Target: Crossover junction endodeoxyribonuclease RuvC, from Streptomycetaceae

Target sequence: MPRSYLGIDQSYSGCAIVTYTPATGHTGVERFDFSPKTAGTGPQRLAHVHWTLREFFQAQHLTDTVGAVAFEGYAYGSKFKREEMGELGGVMRLALVQTWHPGLLHAVAPTTVKKYVTGSGRADKDKMLLAVYMRWKFEAPNHDVADAYTLARIAAHLDPELQVEPPELKFQQEVLDTVRGTKKSPRP

Starting binder sequence: MRLSRRKLRELAKRFFRVLRDLGVSDRVEEEMAEMILRRLDDDGSTPRDWRRDYRRLERRNRRFFRRNRAALRAFRRFQREVRRAFRR

Predicted complex (target, then binder):
């Protein structure tokens, strides 16, 4: 039974969701514009985001089709953006919980995403696009989709019923250990 | 005289599109990708640094390039394009 994996780059102006199916190599890309022009402001913006994502996730039949979900973690650097990203992340997680039996939902730090594809946590947007293309032959239209694609590839390795071979590169293995929590100090 | 990161990305994308069309093996493509990604991290790379990398890669893959002249021509074209980009 082929499974798909979601990578989510959560952003108000360019939220990207990549659906990757290793068995076929198929990649689905969906982008959402949650800017104030499209989604409104304040609580109405959050309501619009939630409703839109919930409809999308319901249409994907996630419980039947998806083995794991990875999303970019909360910290984006500047303090003033942290609150807005927390609200977006909360709404996105709510929509997932309502539409997908609690599976393997993984938060992945931005530096970890960059390390997985480039070997360095400090890759800029342009290096990410090129590295995703050179490693996986995927032409992402922008960095949001490149990040989401990388997250989907990571998610595929986090399914307890593994559908993919382990990655060959040592830094990729290190990233998976970090995401699984086994590299530092695993506790019972 | 520094190599523009934007220009290098454009050149690398064109080069890898050609390699894909030629069916170059995953191992050879990965070696080329690692070379390019390493130099993207090093803003101080010089034409001499790149030439050293090219010679090493061609030597490690001599048999492959002997059997795949189209891939060698594509790689040599990439080398020339990078060299020209340094003149900006």
């Amino acid at each position: 039974m082929p499974r798909s994996y979601l990578g989510i780059d959560q952003s108000y102006s360019g939220c990207a969701i990549v659906t990757y199916t290793p068995a076929t190599g198929h990649t689905g890309v969906e982008r959402f514009d949650f800017s104030p022009k499209t989604a409104g402001t304040g609580p109405q913006r959050l309501a619009h985001v939630h409703w839109t994502l919930r409809e999308f996730f319901q249409a994907q039949h996630l419980t039947d089709t998806v083995g794991a979900v990875a999303f970019e973690g909360y910290a984006y650097g500047s303090k003033f953006k942290r609150e807005e990203m927390g609200e977006l992340g909360g709404v996105m997680r709510l929509a997932l919980v309502q539409t997908w039996h609690p599976g393997l939902l993984h938060a992945v730090a931005p530096t970890t995403v960059k390390k997985y594809v480039t070997g360095s946590g400090r890759a800029d947007k342009d290096k990410m696009l090129l590295a995703v293309y050179m490693r996986w032959k995927f032409e992402a239209p922008n960095h949001d989709v490149a990040d989401a694609y990388t997250l989907a590839r990571i998610a595929a390795h986090l399914d307890p019923e593994l559908q993919v071979e382990p990655p060959e590169l040592k830094f990729q293995q290190e990233v998976l250990d970090t995401v699984r929590g086994t590299k530092k100090s695993p506790r019972p | 005289m520094r190599l523009s990161r934007r220009k290098l990305r454009e050149l690398a994308k064109r080069f890898f599109r050609v390699l894909r069309d030629l069916g170059v093996s995953d191992r050879v493509e990965e070696e080329m990708a690692e070379m390019i990604l390493r130099r993207l991290d090093d803003d101080g790379s010089t034409p001499r640094d790149w030439r050293r990398d090219y010679r090493r890669l061609e030597r490690r893959n001599r048999r492959f390039f002997r059997r795949n002249r189209a891939a060698l021509r594509a790689f040599r074209r990439f080398q020339r394009e990078v060299r020209r980009a340094f003149r900006r």

Every structure here is a computed model, and every reported effect rests on how a structure prediction model rated the interface, not on a laboratory measurement.

### Phe16Val

The first candidate carried the substitution Phe16Val, in the binder's first helix. It was predicted to bind worse than the starting design, which therefore remained the template. In the template, Phe16 lay against the target's Tyr133 and Met134. With valine, the model could not settle on a reliable placement, so there are no new contacts to read. A likely reason is size: valine is much smaller than phenylalanine and has no aromatic ring to offer this patch.

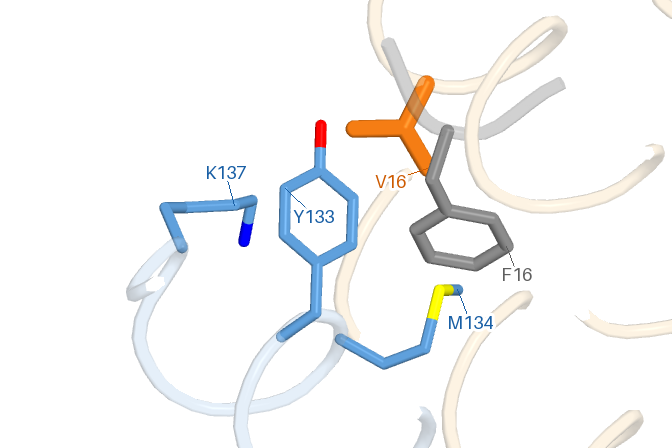
Close-up of Phe16Val, with the old side chain in gray, the new one in orange and the target's Tyr133, Met134 and Lys137 in blue. Dashes in these pictures mark polar contacts in a single prediction; the discussion ignores those that don't recur across predictions.

### Lys13Asn

Next came Lys13Asn, also in the first helix. Predicted affinity fell by a large margin, and the template was kept. That is a striking drop for a side chain that had made only slight contact with the target's Leu130, Tyr133 and Glu139. The asparagine version gave no dependable pose. Losing a positive charge near Glu139 may have contributed, though such light contacts hardly account for the size of the effect.

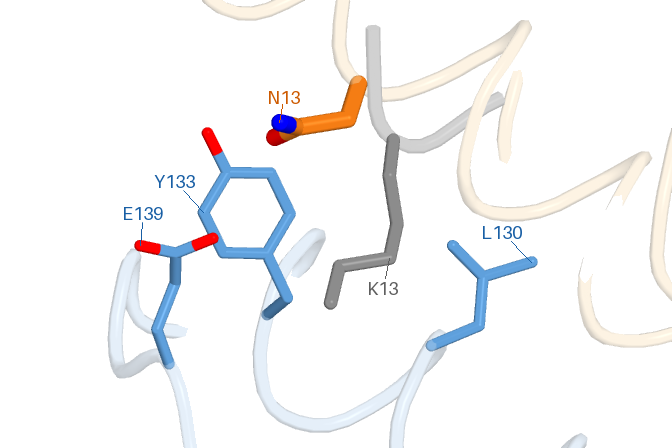
Close-up of Lys13Asn, laid onto the earlier design's pose, with the target's Leu130, Tyr133 and Glu139.

### Arg17His

Arg17His altered a first-helix residue that formed a salt bridge with the target's Glu139. The calculation saw almost no difference, so the template did not change. Histidine gave up the salt bridge but packed against the target's Tyr133 and formed a hydrogen bond with it. The new contacts probably made up for the lost one.

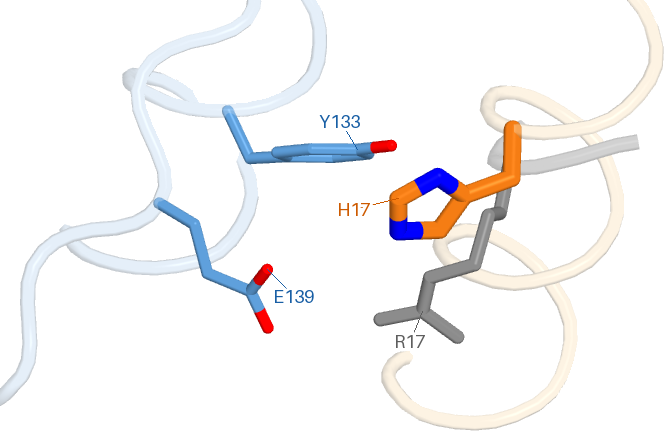
Close-up of Arg17His, with the target's Tyr133 and Glu139.

### Ile36His

This candidate moved to the binder's second helix with Ile36His. The substitution was disfavored by the calculation, and the template stood. Ile36 had rested on the target's Met134, one greasy side chain against another. Histidine yielded no trustworthy pose. It is more polar than isoleucine, which probably makes it a poorer partner for methionine.

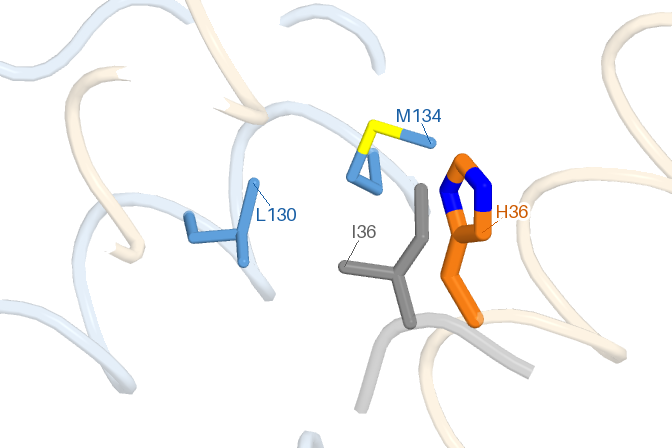
Close-up of Ile36His, with the target's Leu130 and Met134.

### Glu29Gln

Glu29Gln removed a negative charge from the second helix while keeping the side chain about the same size. The predicted affinity was essentially unchanged, and the template was retained. Glu29 had formed a salt bridge with the target's Lys137, while glutamine only grazed that lysine. The prediction suggests that this salt bridge added little to the interface.

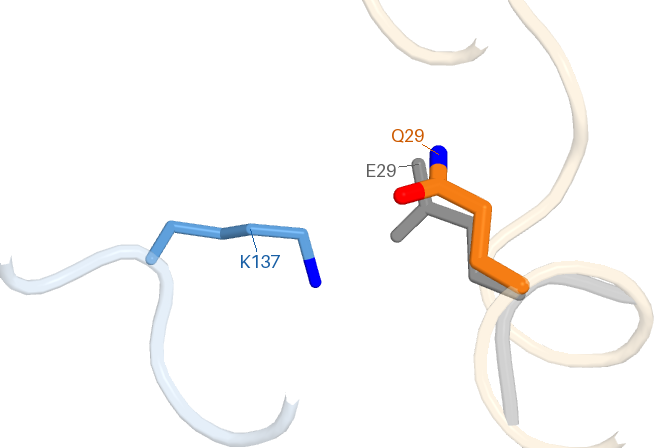
Close-up of Glu29Gln, with the target's Lys137.

### Phe16Asp

Back at position 16, this candidate tried Phe16Asp. It was predicted to bind worse than the template, which was not replaced. The phenylalanine's packing on the target's Tyr133 and Met134 gave way to a model without a reliable arrangement. Aspartate is small and charged, so it probably cannot replace a large aromatic side chain beside a tyrosine and a methionine.

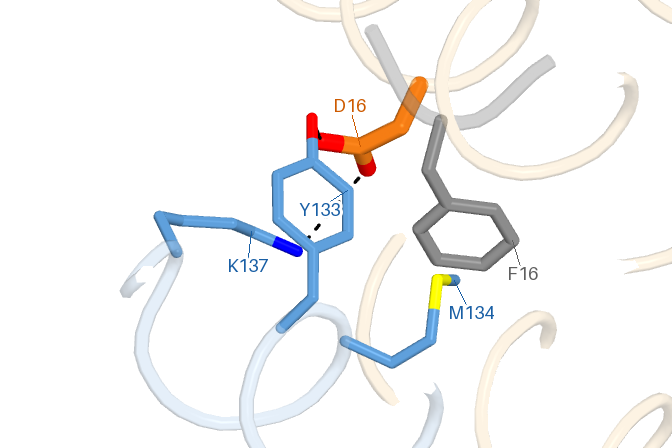
Close-up of Phe16Asp, with the target's Tyr133, Met134 and Lys137.

### Phe16Leu

Phe16Leu kept position 16 hydrophobic but removed the ring. Predicted affinity dropped sharply, and the template was left as it was. Again the model offered no firm pose to compare with the old packing on the target's Tyr133 and Met134. The loss of aromaticity fits the direction of the result. Nothing in the contacts explains why leucine fared worse than the smaller valine or the charged aspartate.

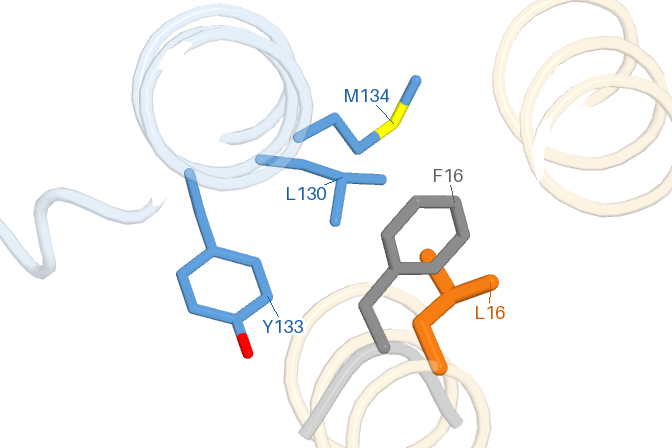
Close-up of Phe16Leu, with the target's Leu130, Tyr133 and Met134.

### Arg9Glu

Arg9Glu reversed the charge at a position near the start of the first helix. The calculation disfavored it strongly, and the template was kept. Arg9 had played two roles, forming a salt bridge with the target's Asp126 and packing against Asp126 and Leu130. The glutamate version had no confidently predicted placement. The likely problem is repulsion, since the substitution would put a negative side chain near a negative aspartate.

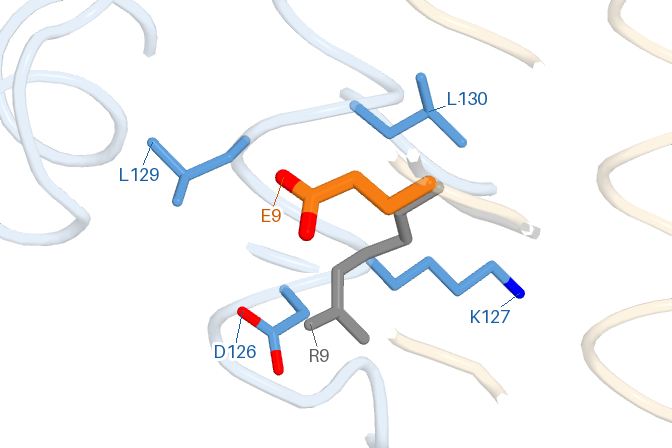
Close-up of Arg9Glu, laid onto the earlier design's pose, with the target's Asp126, Lys127, Leu129 and Leu130.

### Arg9Pro

Arg9Pro tested the same position with a side chain that carries no charge. It too was predicted to bind worse, though the fall was less severe than with glutamate, and the template went unchanged. The salt bridge with the target's Asp126 and the packing on Leu130 had no reliably modelled successor. Proline cannot form the salt bridge, and it also tends to disrupt helices, so either effect could be involved.

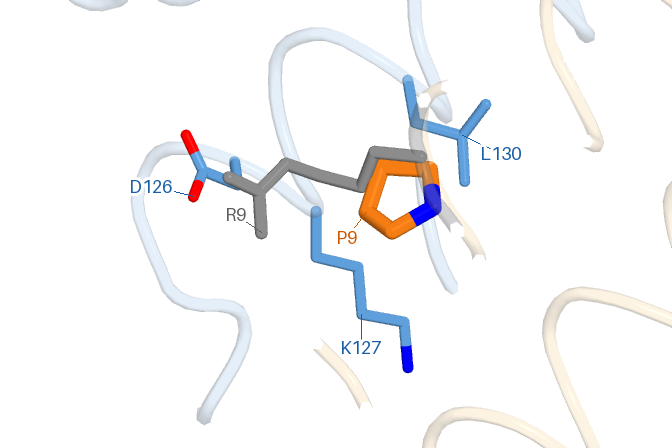
Close-up of Arg9Pro, with the target's Asp126, Lys127 and Leu130.

### Lys13Arg

Lys13Arg was a conservative exchange, one positive side chain for another. Even so, predicted affinity fell, and the template stayed in place. Lysine had touched the target's Leu130, Tyr133 and Glu139 only lightly, and the arginine version could not be placed with confidence. Since the charge was preserved, charge alone cannot explain the result. Arginine's bulkier end group may fit less well here, but the contacts do not settle the question.

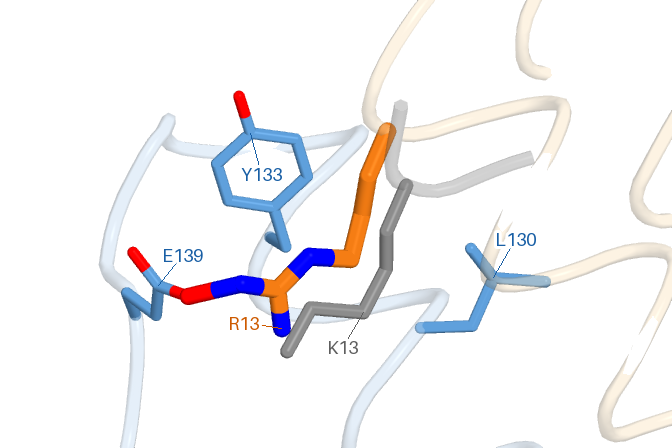
Close-up of Lys13Arg, with the target's Leu130, Tyr133 and Glu139.

### Phe16Trp

Phe16Trp exchanged one aromatic side chain for a larger one. The candidate came out level with the template, which was retained. Tryptophan still packed on the target's Tyr133 and Met134, and its side chain added a hydrogen bond to the backbone of Met134. Elsewhere, the binder's Glu30 lost its salt bridge with the target's Arg135 and sat close to Glu168, which has the same charge. These gains and losses may have cancelled out.

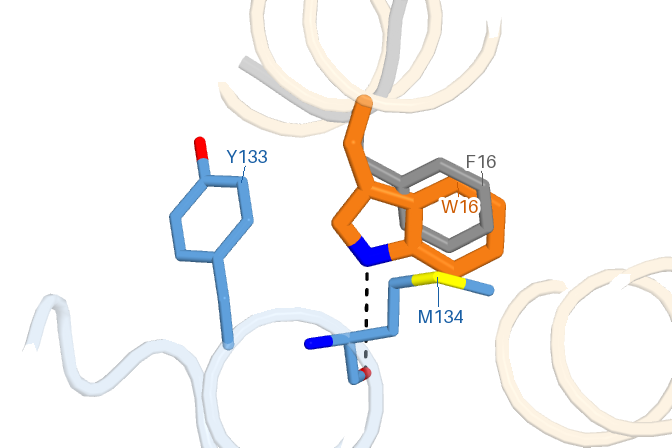
Close-up of Phe16Trp, with the target's Tyr133 and Met134.

### Arg20Phe

Arg20Phe placed an aromatic residue one helical turn beyond Phe16. It was predicted to bind far better, and it became the new template. Arg20 had scarcely met the target's Tyr133 and Lys137, whereas Phe20 packed against both, and against Met134 as well. The binder's Asp41 also gained packing on the target's Lys127, while Glu29 lost its salt bridge with Lys137. The most likely reason for the gain is that a large aromatic side chain suits the tyrosine and methionine better than a charged one.

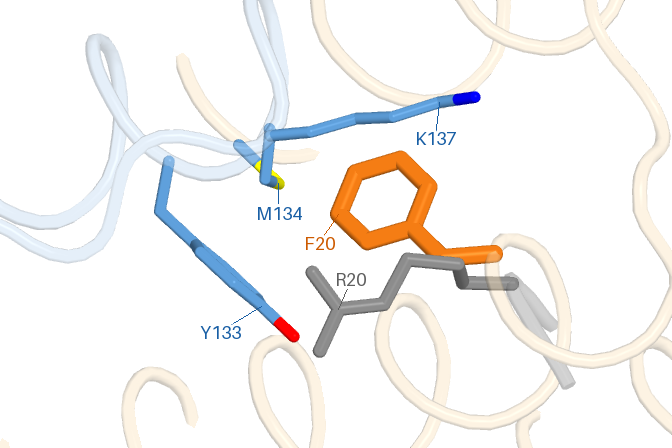
Close-up of Arg20Phe, with the target's Tyr133, Met134 and Lys137.

### Glu34Asn

Built on the Phe20 design, this candidate carried Glu34Asn in the second helix. The substitution was favored by the calculation, a plain gain though not as large as the previous one, and the design became the template. Glu34 had formed a salt bridge with the target's Arg135 and packed on Phe171. Asn34 kept only a hydrogen bond to Arg135, and the neighboring Glu30 lost its own salt bridge with that arginine. On paper the interface gave up more than it gained, so the contacts do not explain the improvement.

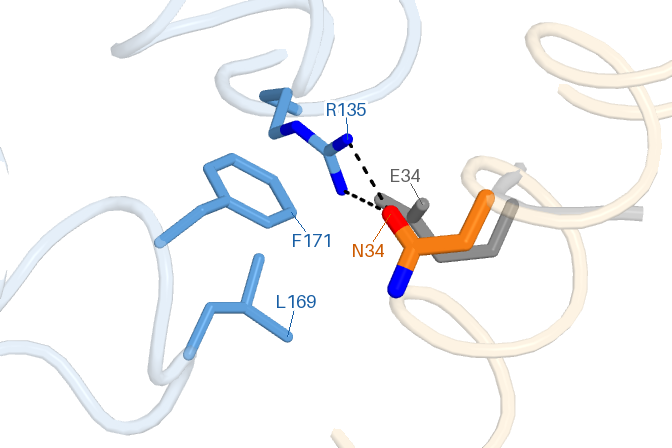
Close-up of Glu34Asn, with the target's Arg135, Leu169 and Phe171.

### Leu37Tyr

Leu37Tyr changed a second-helix residue that packed on three target residues: Lys127, Ala131 and Met134. The model predicted much weaker binding, and the template with Phe20 and Asn34 was kept. No reliable pose emerged for the tyrosine. It is bulkier than leucine and carries a polar hydroxyl, so it probably does not fit the space that leucine fills.

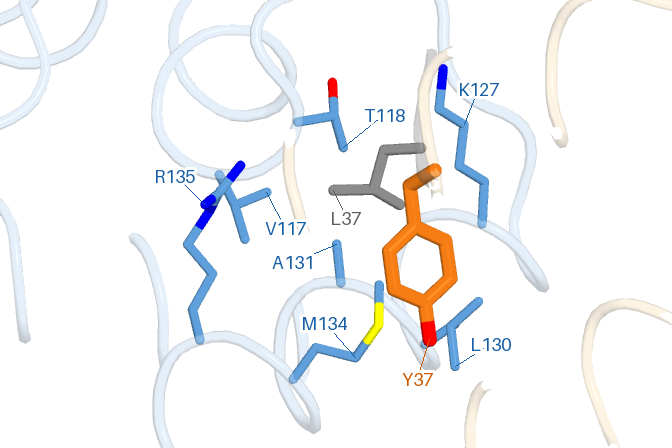
Close-up of Leu37Tyr, laid onto the earlier design's pose, with the target's Val117, Thr118, Lys127, Leu130, Ala131, Met134 and Arg135.

### Ile36Arg

Ile36Arg returned to the position where histidine had been tried on the starting design. Here the predicted loss was large, and the template held its place. Isoleucine's packing on the target's Met134 was replaced by an arrangement the model could not define with confidence. A long, charged side chain is probably a poor match for methionine, in keeping with the earlier result for histidine.

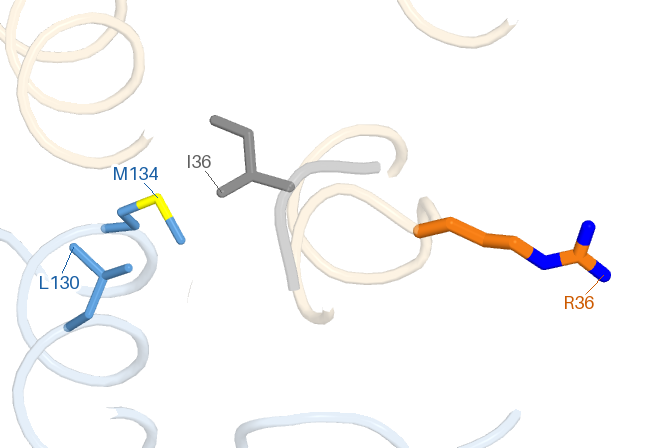
Close-up of Ile36Arg, laid onto the earlier design's pose, with the target's Leu130 and Met134.

### Phe20Arg

Phe20Arg restored the original residue at position 20, this time alongside Asn34. Predicted affinity fell steeply, and the template kept its phenylalanine. Arginine still packed on the target's Lys137 but no longer on Tyr133 or Met134. The binder's Glu29 regained its salt bridge with Lys137, yet that did not rescue the design. The aromatic packing thus appears to matter more here than the salt bridge.

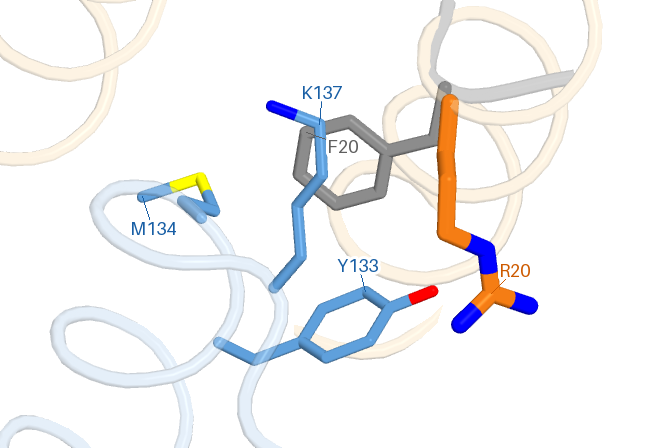
Close-up of Phe20Arg, with the target's Tyr133, Met134 and Lys137.

### Arg17Met

Arg17Met replaced a charged first-helix side chain with a flexible, uncharged one. The outcome was about even, and the template was not replaced. In this template Arg17 only brushed the target's Tyr133, and methionine did the same. Glu30 regained its salt bridge with the target's Arg135 and was no longer crowded by Glu168, but this brought no clear predicted benefit. With so little contact at position 17 before or after, a small effect is unsurprising.

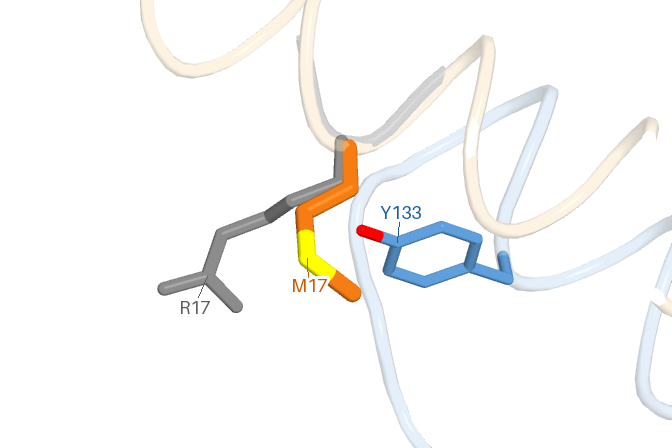
Close-up of Arg17Met, with the target's Tyr133.

### The best design

The best design overall is the one carrying Arg20Phe and Glu34Asn together. It is predicted to bind far better than the starting design, and its interface is modelled with confidence.

Final binder sequence: MRLSRRKLRELAKRFFRVLFDLGVSDRVEEEMANMILRRLDDDGSTPRDWRRDYRRLERRNRRFFRRNRAALRAFRRFQREVRRAFRR

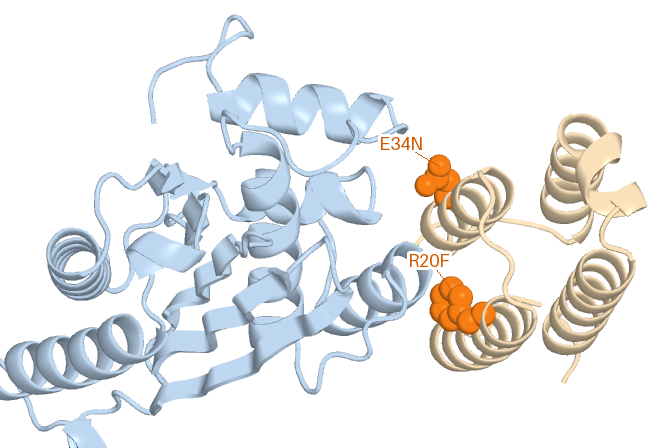
The whole final complex, with the target in pale blue, the binder in pale orange and the side chains that differ from the start shown as orange spheres.

### What this target wants from a binder

The predictions favor a binder whose first two helices cover the target's helical surface around Lys127, Leu130, Tyr133, Met134 and Lys137, with charged contacts toward its edges.

Aromatic side chains are the clearest preference. Position 20 wants phenylalanine: it brought a large predicted gain, and returning to arginine brought a large loss. At position 16, phenylalanine and tryptophan rated alike, while valine, leucine and aspartate all did worse. Both positions face Met134, and an aromatic ring seems to be what they share.

The second helix needs aliphatic side chains of the right shape. Isoleucine at 36 outperformed histidine and arginine, and leucine at 37 outperformed tyrosine. Polar or charged groups are best avoided at 36, and tyrosine at 37.

Charge matters, but unevenly. Position 9 favors arginine, opposite the target's Asp126, and glutamate there is especially disfavored. Position 13 favors lysine, which forms a salt bridge with Glu139 in the final model; arginine did not substitute well, so positive charge alone is not enough. At position 34, asparagine was preferred to glutamate for reasons the contacts leave open. Positions 17 and 29 tolerated the changes tried, so a salt bridge there appears to be optional.

Arg5, Ala12, Ala33, Leu40 and Asp41 also touch the target in the final model, but none was varied, so their importance remains untested. The general advice is to secure the aromatic and aliphatic packing around Met134 first, keep Arg9 and Lys13, and not assume that every additional salt bridge will improve predicted binding.